The target is the endoribonuclease YbeY from Bacillota.

Target sequence: MVHINFQDRQERRSVPESLISKLTEVIEMALEYENLEDYECEVDLTLVDDAEIHQLNLEHRRIDKTTDVLSFPQYDAIKDMEDLPDPIYLGDIVISVERAIEQAKEFNHSFERELCFLTAHSMLHLFGYDHETDEAQKEMRALEESILEELGVTREV

Starting minibinder, 64 residues: MLTRAEYIAFLRRRGIPAAAAHMAFQRLREGGADTVDPSELTPETLEEIREDYEEAAEALENPR

Folding the sequences together gives this model.
Amino acid sequence: MVHINFQDRQERRSVPESLISKLTEVIEMALEYENLEDYECEVDLTLVDDAEIHQLNLEHRRIDKTTDVLSFPQYDAIKDMEDLPDPIYLGDIVISVERAIEQAKEFNHSFERELCFLTAHSMLHLFGYDHETDEAQKEMRALEESILEELGVTREV
Amino acid sequence: MLTRAEYIAFLRRRGIPAAAAHMAFQRLREGGADTVDPSELTPETLEEIREDYEEAAEALENPR
């Protein structure tokens, strides 16, 4: 069972309950993919504007730049752990809605798909996946696409 | 018979990337299967799963 602490702290785009429900499904599917569906998990998901994520990036990462998403995992690599805590607090996901709007246009797909992608991408980071090598990047990309396909969130939607 | 979770764990334990394992199960589900007969998971089948994954992953262009 997962407990999602959702907050929408921006007013750049209205995010309807149907989209929040879809993001919940993405988080649940990511947990199922990592075989964590039987654990009691907690994750924070916060939607912000560019100004706020810029400040968070500077404050927590000392990077004076905006970004599309910040992930704050509680564990280095839960995906590699043999003895998992129960309950599991996975960490925090922060997404810039403004950046997601821009990226949806840039990649020529829906805003819904972009939010779902960033959520899936962030969940993988919370599990300890990275994209430091070409091989790791290939695996993350394949996992992200597979999760979205399971939920009917394709590039054509 | 292996459930989805057991199938994924079986493949990952044998060095198959998580992405490859999920893709392989997704294809079985598309063919109507909910479980997997473990006798079908031969070394040859595992190599096919890895090869299919490499081909599909190479075909992905942008992150989105």
């Amino acid at each position: 069972m997962v407990h999602i602490n959702f907050q929408d702290r921006q007013e750049r785009r209205s995010v309807p309950e149907s989209l929040i429900s879809k993001l919940t499904e993405v988080i649940e599917m990511a947990l199922e993919y990592e075989n964590l569906e039987d654990y009691e998990c907690e994750v924070d998901l916060t939607l912000v504007d560019d100004a706020e994520i810029h400040q968070l990036n500077l404050e927590h990462r000392r990077i004076d730049k905006t970004t599309d998403v910040l992930s704050f995992p509680q564990y280095d690599a839960i995906k590699d752990m043999e003895d998992l805590p129960d309950p599991i607090y996975l960490g925090d996901i922060v997404i810039s809605v403004e950046r997601a709007i821009e990226q949806a246009k840039e990649f020529n797909h829906s805003f819904e798909r972009e939010l779902c992608f960033l959520t899936a991408h962030s969940m993988l980071h919370l599990f300890g996946y990275d994209h430091e090598t070409d091989e790791a990047q290939k695996e993350m990309r394949a996992l992200e696409e597979s999760i979205l396909e399971e939920l009917g969130v394709t590039r054509e939607v | 018979m292996l459930t989805r979770a057991e199938y994924i764990a079986f493949l990952r334990r044998r060095g198959i990337p998580a992405a490859a394992a999920h893709m392989a199960f997704q294809r079985l589900r598309e063919g109507g299967a909910d479980t997997v007969d473990p006798s079908e998971l031969t070394p040859e089948t595992l190599e096919e799963i890895r090869e299919d994954y490499e081909e599909a992953a190479e075909a992905l262009e942008n992150p989105r």

All structures and binding effects described here were predicted by computer, and none was measured.

## Mutant 1: P17N and Q26K

Scoring P17N with Q26K suggested far better binding than the starting design. In the binder's second helix, Q26 had hydrogen-bonded to target S146 and rested against E150. K26 brought a positive charge to this acidic patch and formed a salt bridge with target E149. In the preceding loop, N17 settled against target E139, which the proline had only grazed. Either swap could have supplied the gain, and both were carried forward.

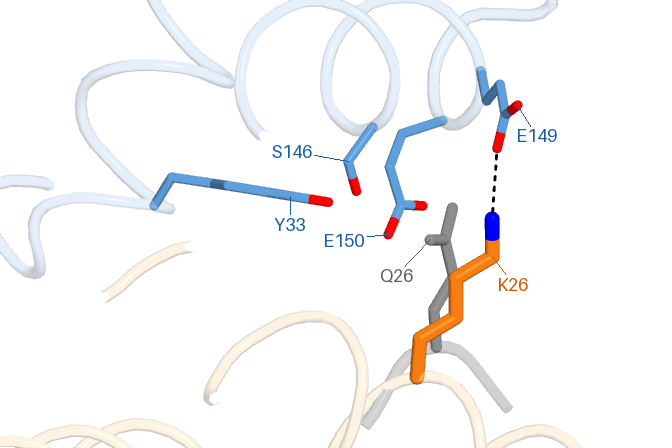
Q26K beside target Y33, S146, E149 and E150, with the old side chain gray, the new one orange and target residues blue. The close-ups each come from a single predicted structure, whose polar contacts are dashed; the discussion ignores those that don't recur across predictions.

## Mutant 2: R4H and K26Q

Were the best design so far to take on R4H and K26Q, the predicted result would be a loss of binding. In the first helix, R4 had formed salt bridges with target E32 and E37 and a hydrogen bond to N35, whereas the shorter, mostly neutral histidine only brushed E32. Q26 traded the bridge to target E149 for a hydrogen bond to S146. Removing two positive charges from acidic surroundings probably hurt, though their shares could not be separated.

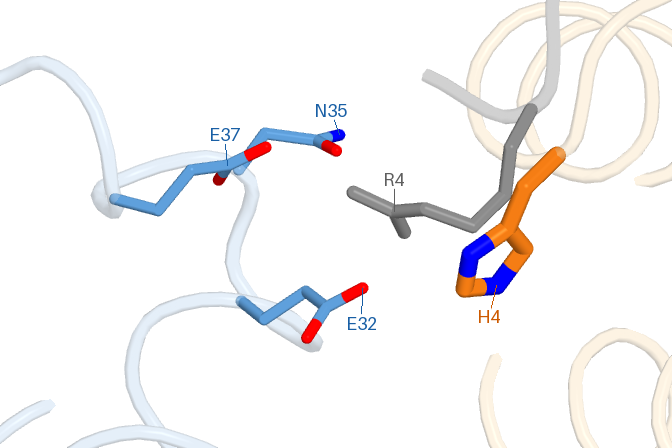
R4H with target E32, N35 and E37.

## Mutant 3: R64Q

The computed outcome of R64Q was a less stable complex. The binder's last residue, R64, had paired with target D68 and E114, lain against F107 and F117, and made backbone hydrogen bonds with H109, R113 and R155. Glutamine held no lasting contact. This site appeared to suit arginine's combination of a charged tip for the acids and a long stem for the aromatic rings, and R64 stayed.

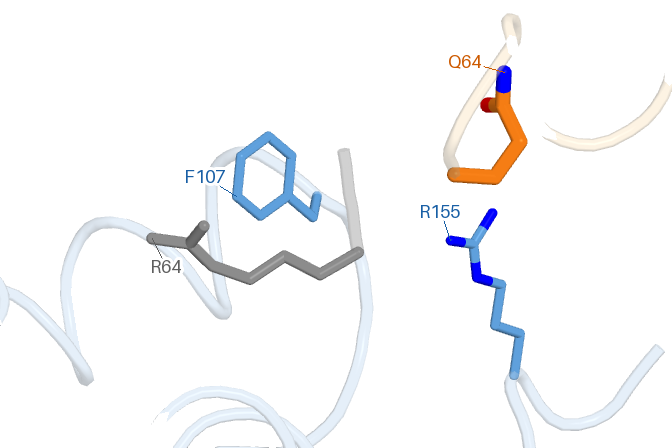
R64Q near target F107 and R155, with the old binder laid onto the new pose.

## Mutant 4: Y53R and R64W

For Y53R with R64W, the call was that predicted binding fell sharply. In the third helix, Y53 had hydrogen-bonded to the backbone of target E139. The mutant could not be placed reliably on the target, so its new contacts were unknown. Tryptophan cannot replace the salt bridges of R64, but losing the tyrosine may have mattered as much or more.

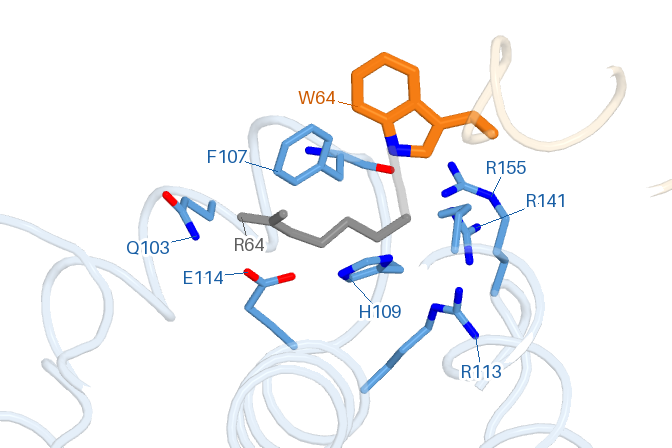
R64W, laid onto the earlier design's pose, among target Q103, F107, H109, R113, E114, R141 and R155.

## Mutant 5: A18Y and A19N

Scoring A18Y with A19N suggested much poorer binding. These alanines of the second helix had sat close to the target, A18 against its Y129 and L143 and A19 against its E139 and L143. The backbone of A18 had also hydrogen-bonded to target E139. No trustworthy arrangement emerged for the mutant. A bulky ring and a polar amide may have been too much for this close, partly hydrophobic fit.

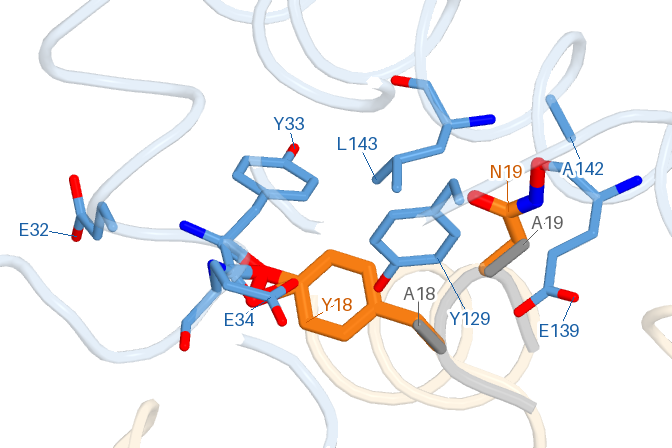
A18Y and A19N with target E32, Y33, E34, Y129, E139, A142 and L143.

## Mutant 6: R4N and P63Y

Taking on R4N and P63Y was predicted to bring essentially no change in binding. N4 gave up the arginine's contacts with target E32, N35 and E37. In the binder's tail, Y63 kept a backbone hydrogen bond to target R141 and leaned on R155, while binder K26 gained contacts with target S146 and E150. Gains may have offset losses, or R4 may have mattered less than its contacts implied. Neither swap was kept.

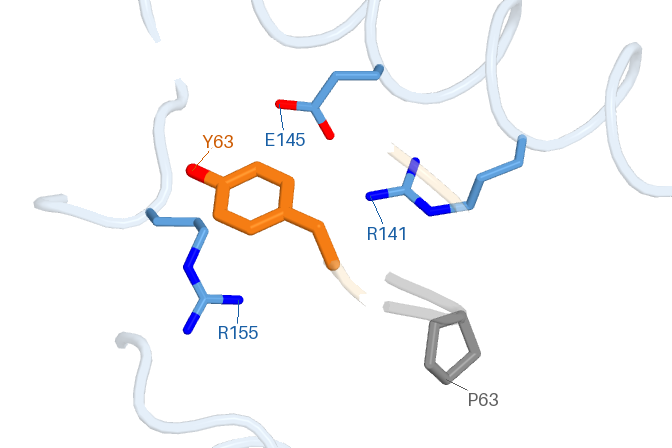
P63Y near target R141, E145 and R155, with the old binder laid onto the new pose.

## Mutant 7: A5S and A18L

The modelled outcome of A5S with A18L was a more stable complex. S5 made the same backbone hydrogen bond to target N35 as the alanine had. L18 kept the contacts with target E139 and L143 and reached Y33 and E34 in place of Y129, which now hydrogen-bonded to binder R12. Leucine plausibly filled this partly hydrophobic space more fully, although a contribution from serine could not be excluded. Both swaps joined the best design so far.

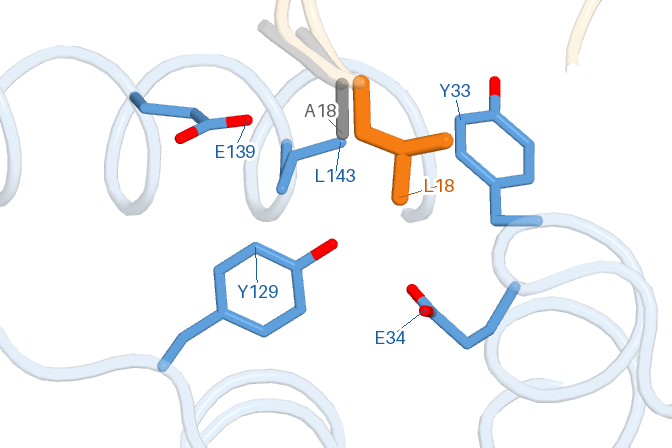
A18L with target Y33, E34, Y129, E139 and L143.

## Mutant 8: E54D

The call for E54D was that predicted binding stayed about flat. From the third helix, E54 had formed a salt bridge with target K138. Aspartate, with the same charge but one carbon less, made no persistent contact. The bridge therefore seemed to be worth little, as is common when water competes for charged groups at a surface. E54 was retained.

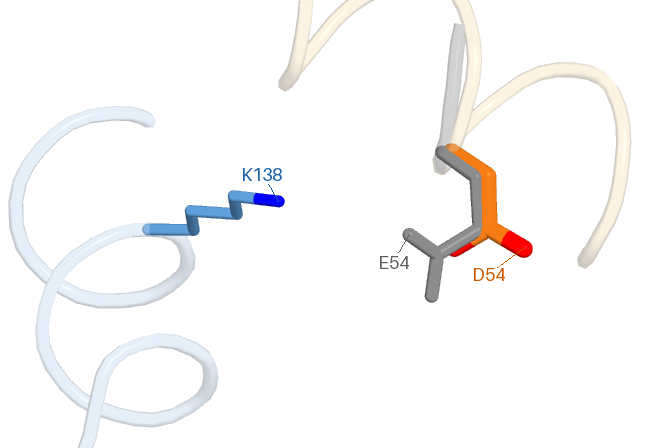
E54D with target K138.

## Mutant 9: L18A and P63F

Scoring L18A with P63F suggested poorer binding. A18 still touched target E139 and L143 but no longer reached Y33 and E34. F63 exchanged the proline's contact with target F107 for a backbone hydrogen bond to R141. The binder's first helix also lost links, from S5 to target N35 and from R12 to target E34 and Y129. Leucine may have helped seat that helix, but the paired swaps left the cause open.

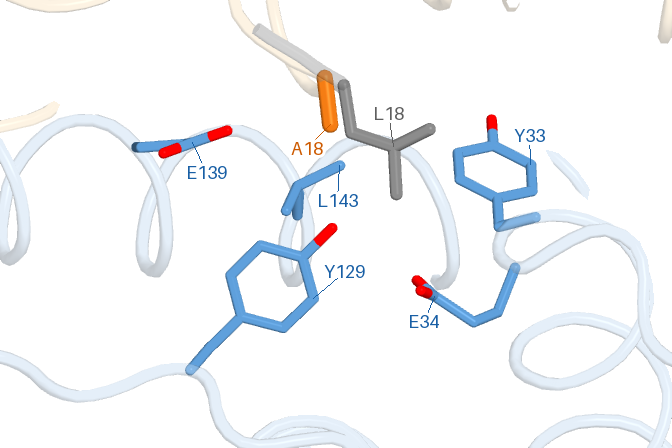
L18A with target Y33, E34, Y129, E139 and L143.

## Mutant 10: N17K and Y53D

Were the binder to take on N17K and Y53D, the expected result would be a large loss of binding. Both original residues had met target E139, N17 by resting against it and Y53 by bonding to its backbone. The mutant's placement was too uncertain to read contacts from. Aspartate may have been both too short to replace tyrosine and repelled by the nearby acid, though the lysine could also have contributed.

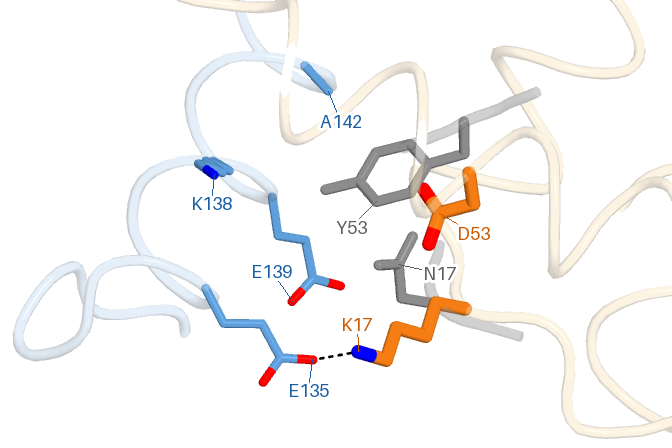
Y53D and N17K with target E135, K138, E139 and A142.

## Mutant 11: L18P

The predicted outcome of L18P was a greatly destabilized complex. Where leucine had nestled against target Y33, E34 and L143, proline only skimmed Y129, E139 and L143. The hydrogen bonds from binder S5 and R12 to target N35 and Y129 also disappeared. Proline has no backbone amide hydrogen to donate, which probably explained the lost bond to target E139, and its compact ring lacks leucine's reach.

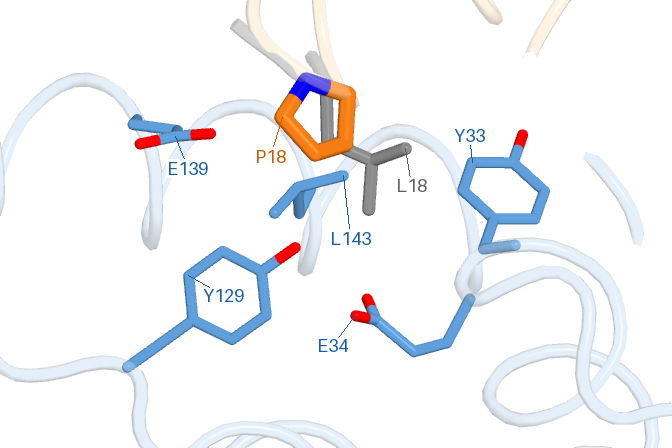
L18P with target Y33, E34, Y129, E139 and L143.

## Mutant 12: I8V

For I8V, the call was that computed binding went down. In the first helix, isoleucine and valine alike made only glancing contact with target N35, so direct contacts did not explain the result. Binder R12 did lose its hydrogen bond to target Y129. One possibility is that isoleucine's extra carbon helped hold the helix in position, supporting the interface from behind.

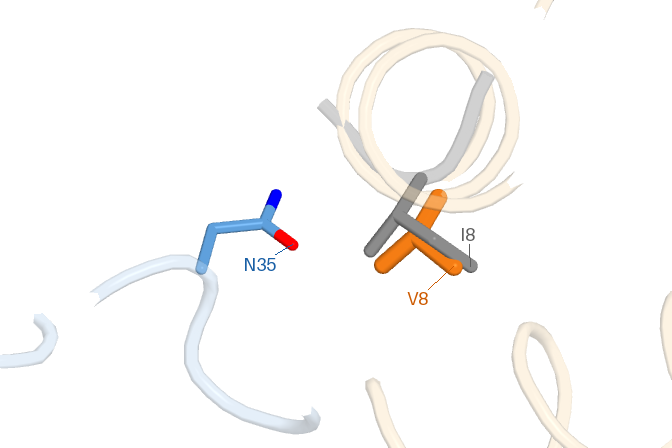
I8V with target N35.

## Mutant 13: N17R and P63I

Scoring N17R with P63I suggested far poorer binding. R17 gained salt bridges with target E135 and E139, and I63 left target F107 for R141 and R155. Elsewhere, binder S5, R12 and E58 lost their respective links to target N35, Y129 and K138. Those scattered losses hinted that the binder had shifted. Attractive new charge pairs need to be weighed against what happens across the rest of the interface.

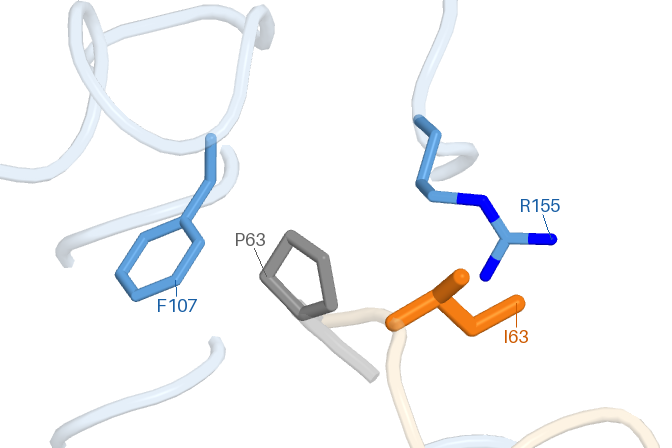
P63I with target F107 and R155.

## Mutant 14: N17P

Taking on N17P, a return to the starting residue, was predicted to weaken binding. Both residues lay against target E139, so the contacts offered no clear reason. Asparagine may have suited the polar surroundings or the loop's shape better. Because this swap came alone, it suggested that P17N had supplied some of the first mutant's gain.

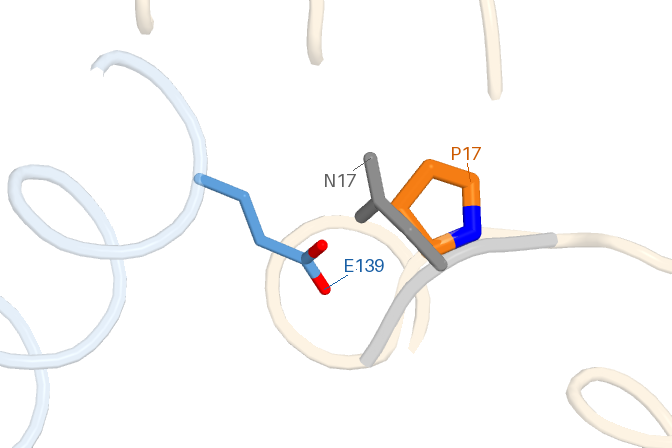
N17P with target E139.

## Mutant 15: Y53K and E54D

The computed outcome of Y53K with E54D was a much less stable complex. Y53 and E54 had engaged target E139 and K138 respectively, and the mutant found no dependable docking position. Since E54D alone had been about neutral, suspicion fell mainly on Y53K. A flexible, charged lysine probably could not stand in for a rigid ring holding a hydroxyl against the target's backbone.

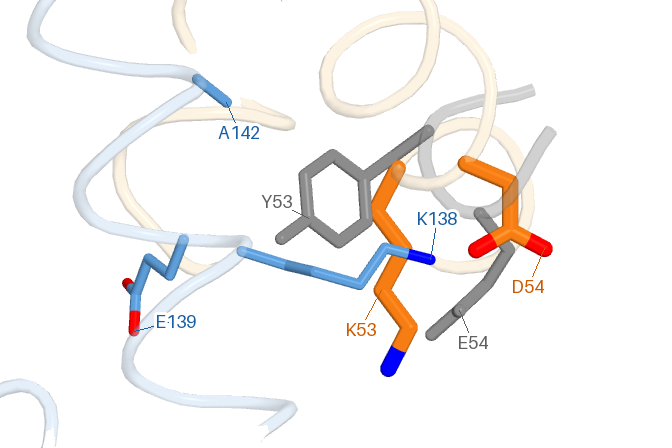
Y53K and E54D with target K138, E139 and A142.

## Mutant 16: E54M

The call for E54M was that modelled binding held roughly level. Methionine gave up the salt bridge with target K138 and found no steady partner in its place. With both a shorter acid and an uncharged side chain tolerated, this bridge looked dispensable. The best design so far kept E54.

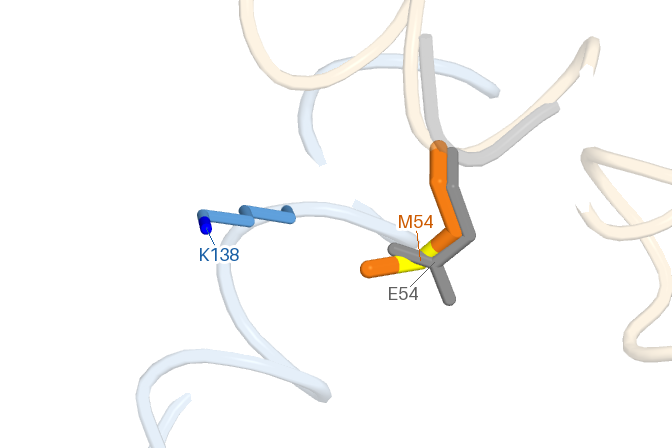
E54M with target K138.

## Mutant 17: H22W

Scoring H22W suggested better binding to the target. In the second helix, H22 had rested on target Y33 and hydrogen-bonded to its backbone. Tryptophan preserved both interactions and extended onto target E32. Like histidine it has a ring NH to donate, so the likely benefit was a broader contact surface at no cost to the hydrogen bond. W22 was carried forward.

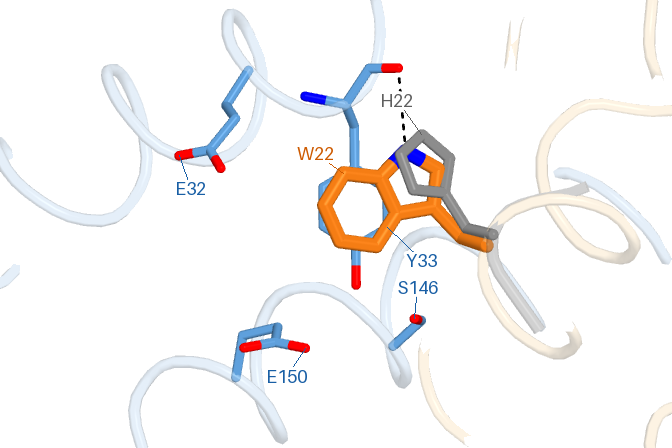
H22W with target E32, Y33, S146 and E150.

## Mutant 18: S5T and R12Y

Were the binder to take on S5T and R12Y, the predicted result would be weaker binding. R12 had formed a salt bridge with target E34 and a hydrogen bond to Y129, whereas Y12 merely grazed target D80. T5 lost the backbone bond to target N35. Binder R4 also let go of N35, and binder L18 of target Y33. Together the swaps seemed to loosen the first helix's hold, and neither was kept.

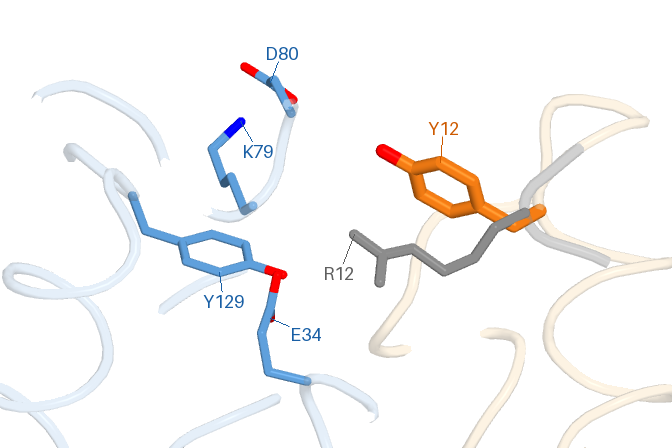
R12Y with target E34, K79, D80 and Y129.

## Mutant 19: L18W

The predicted outcome of L18W was a severely destabilized complex. Leucine had fitted among target Y33, E34 and L143, but with tryptophan no convincing bound structure was found. The double ring was probably too large for the space, in line with the earlier mutant that carried tyrosine here.

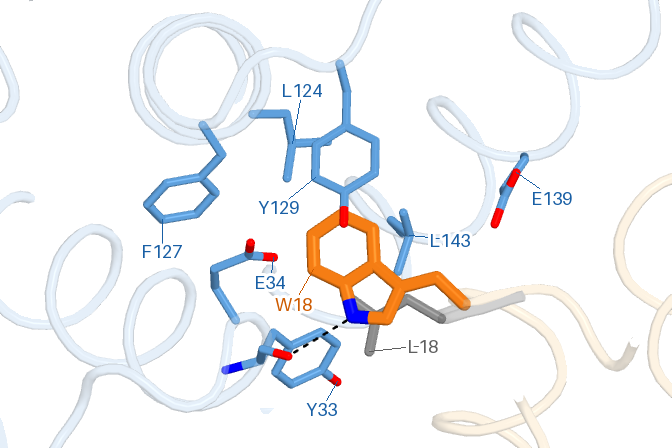
L18W with target Y33, E34, L124, F127, Y129, E139 and L143.

## The final design and what the target wants

The best design overall was mutant 17, which carried A5S, P17N, A18L, H22W and Q26K. It was predicted to bind far better than the start, with a confidently modelled interface.

Final sequence: MLTRSEYIAFLRRRGINLAAAWMAFKRLREGGADTVDPSELTPETLEEIREDYEEAAEALENPR

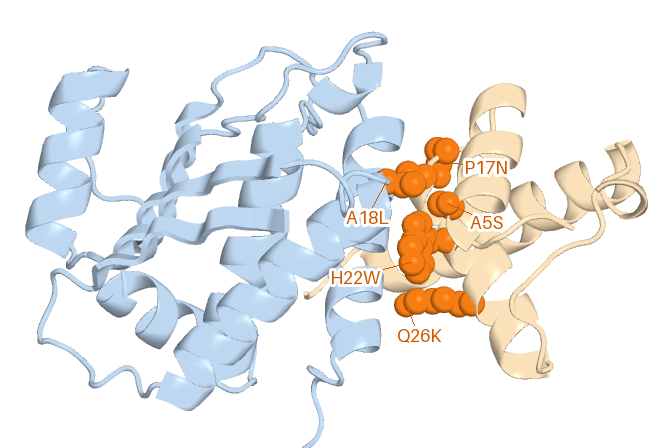
The whole final complex, with the target pale blue, the binder pale orange and side chains that differ from the start as orange spheres.

The predictions favor a snug fit of the binder's second helix around target Y33 and L143. That means a medium hydrophobic side chain, leucine, at position 18 and a broad ring that can donate a hydrogen bond, tryptophan, at 22. Near target E139 they favor asparagine at 17, and probably alanine at 19 and tyrosine at 53, although those two were changed only in pairs.

Around this center, they favor long, positive side chains facing the target's acids. The clearest case is binder R64 with target D68 and E114. Paired swaps also support K26 near target E149 and E150 and R12 at target E34, while the evidence for R4 is mixed. Binder position 54 appears tolerant.

The changes to avoid are proline or a large aromatic at 18, a charged replacement for Y53, removal of R64, and trimming I8 to valine, however little that residue seems to touch the target.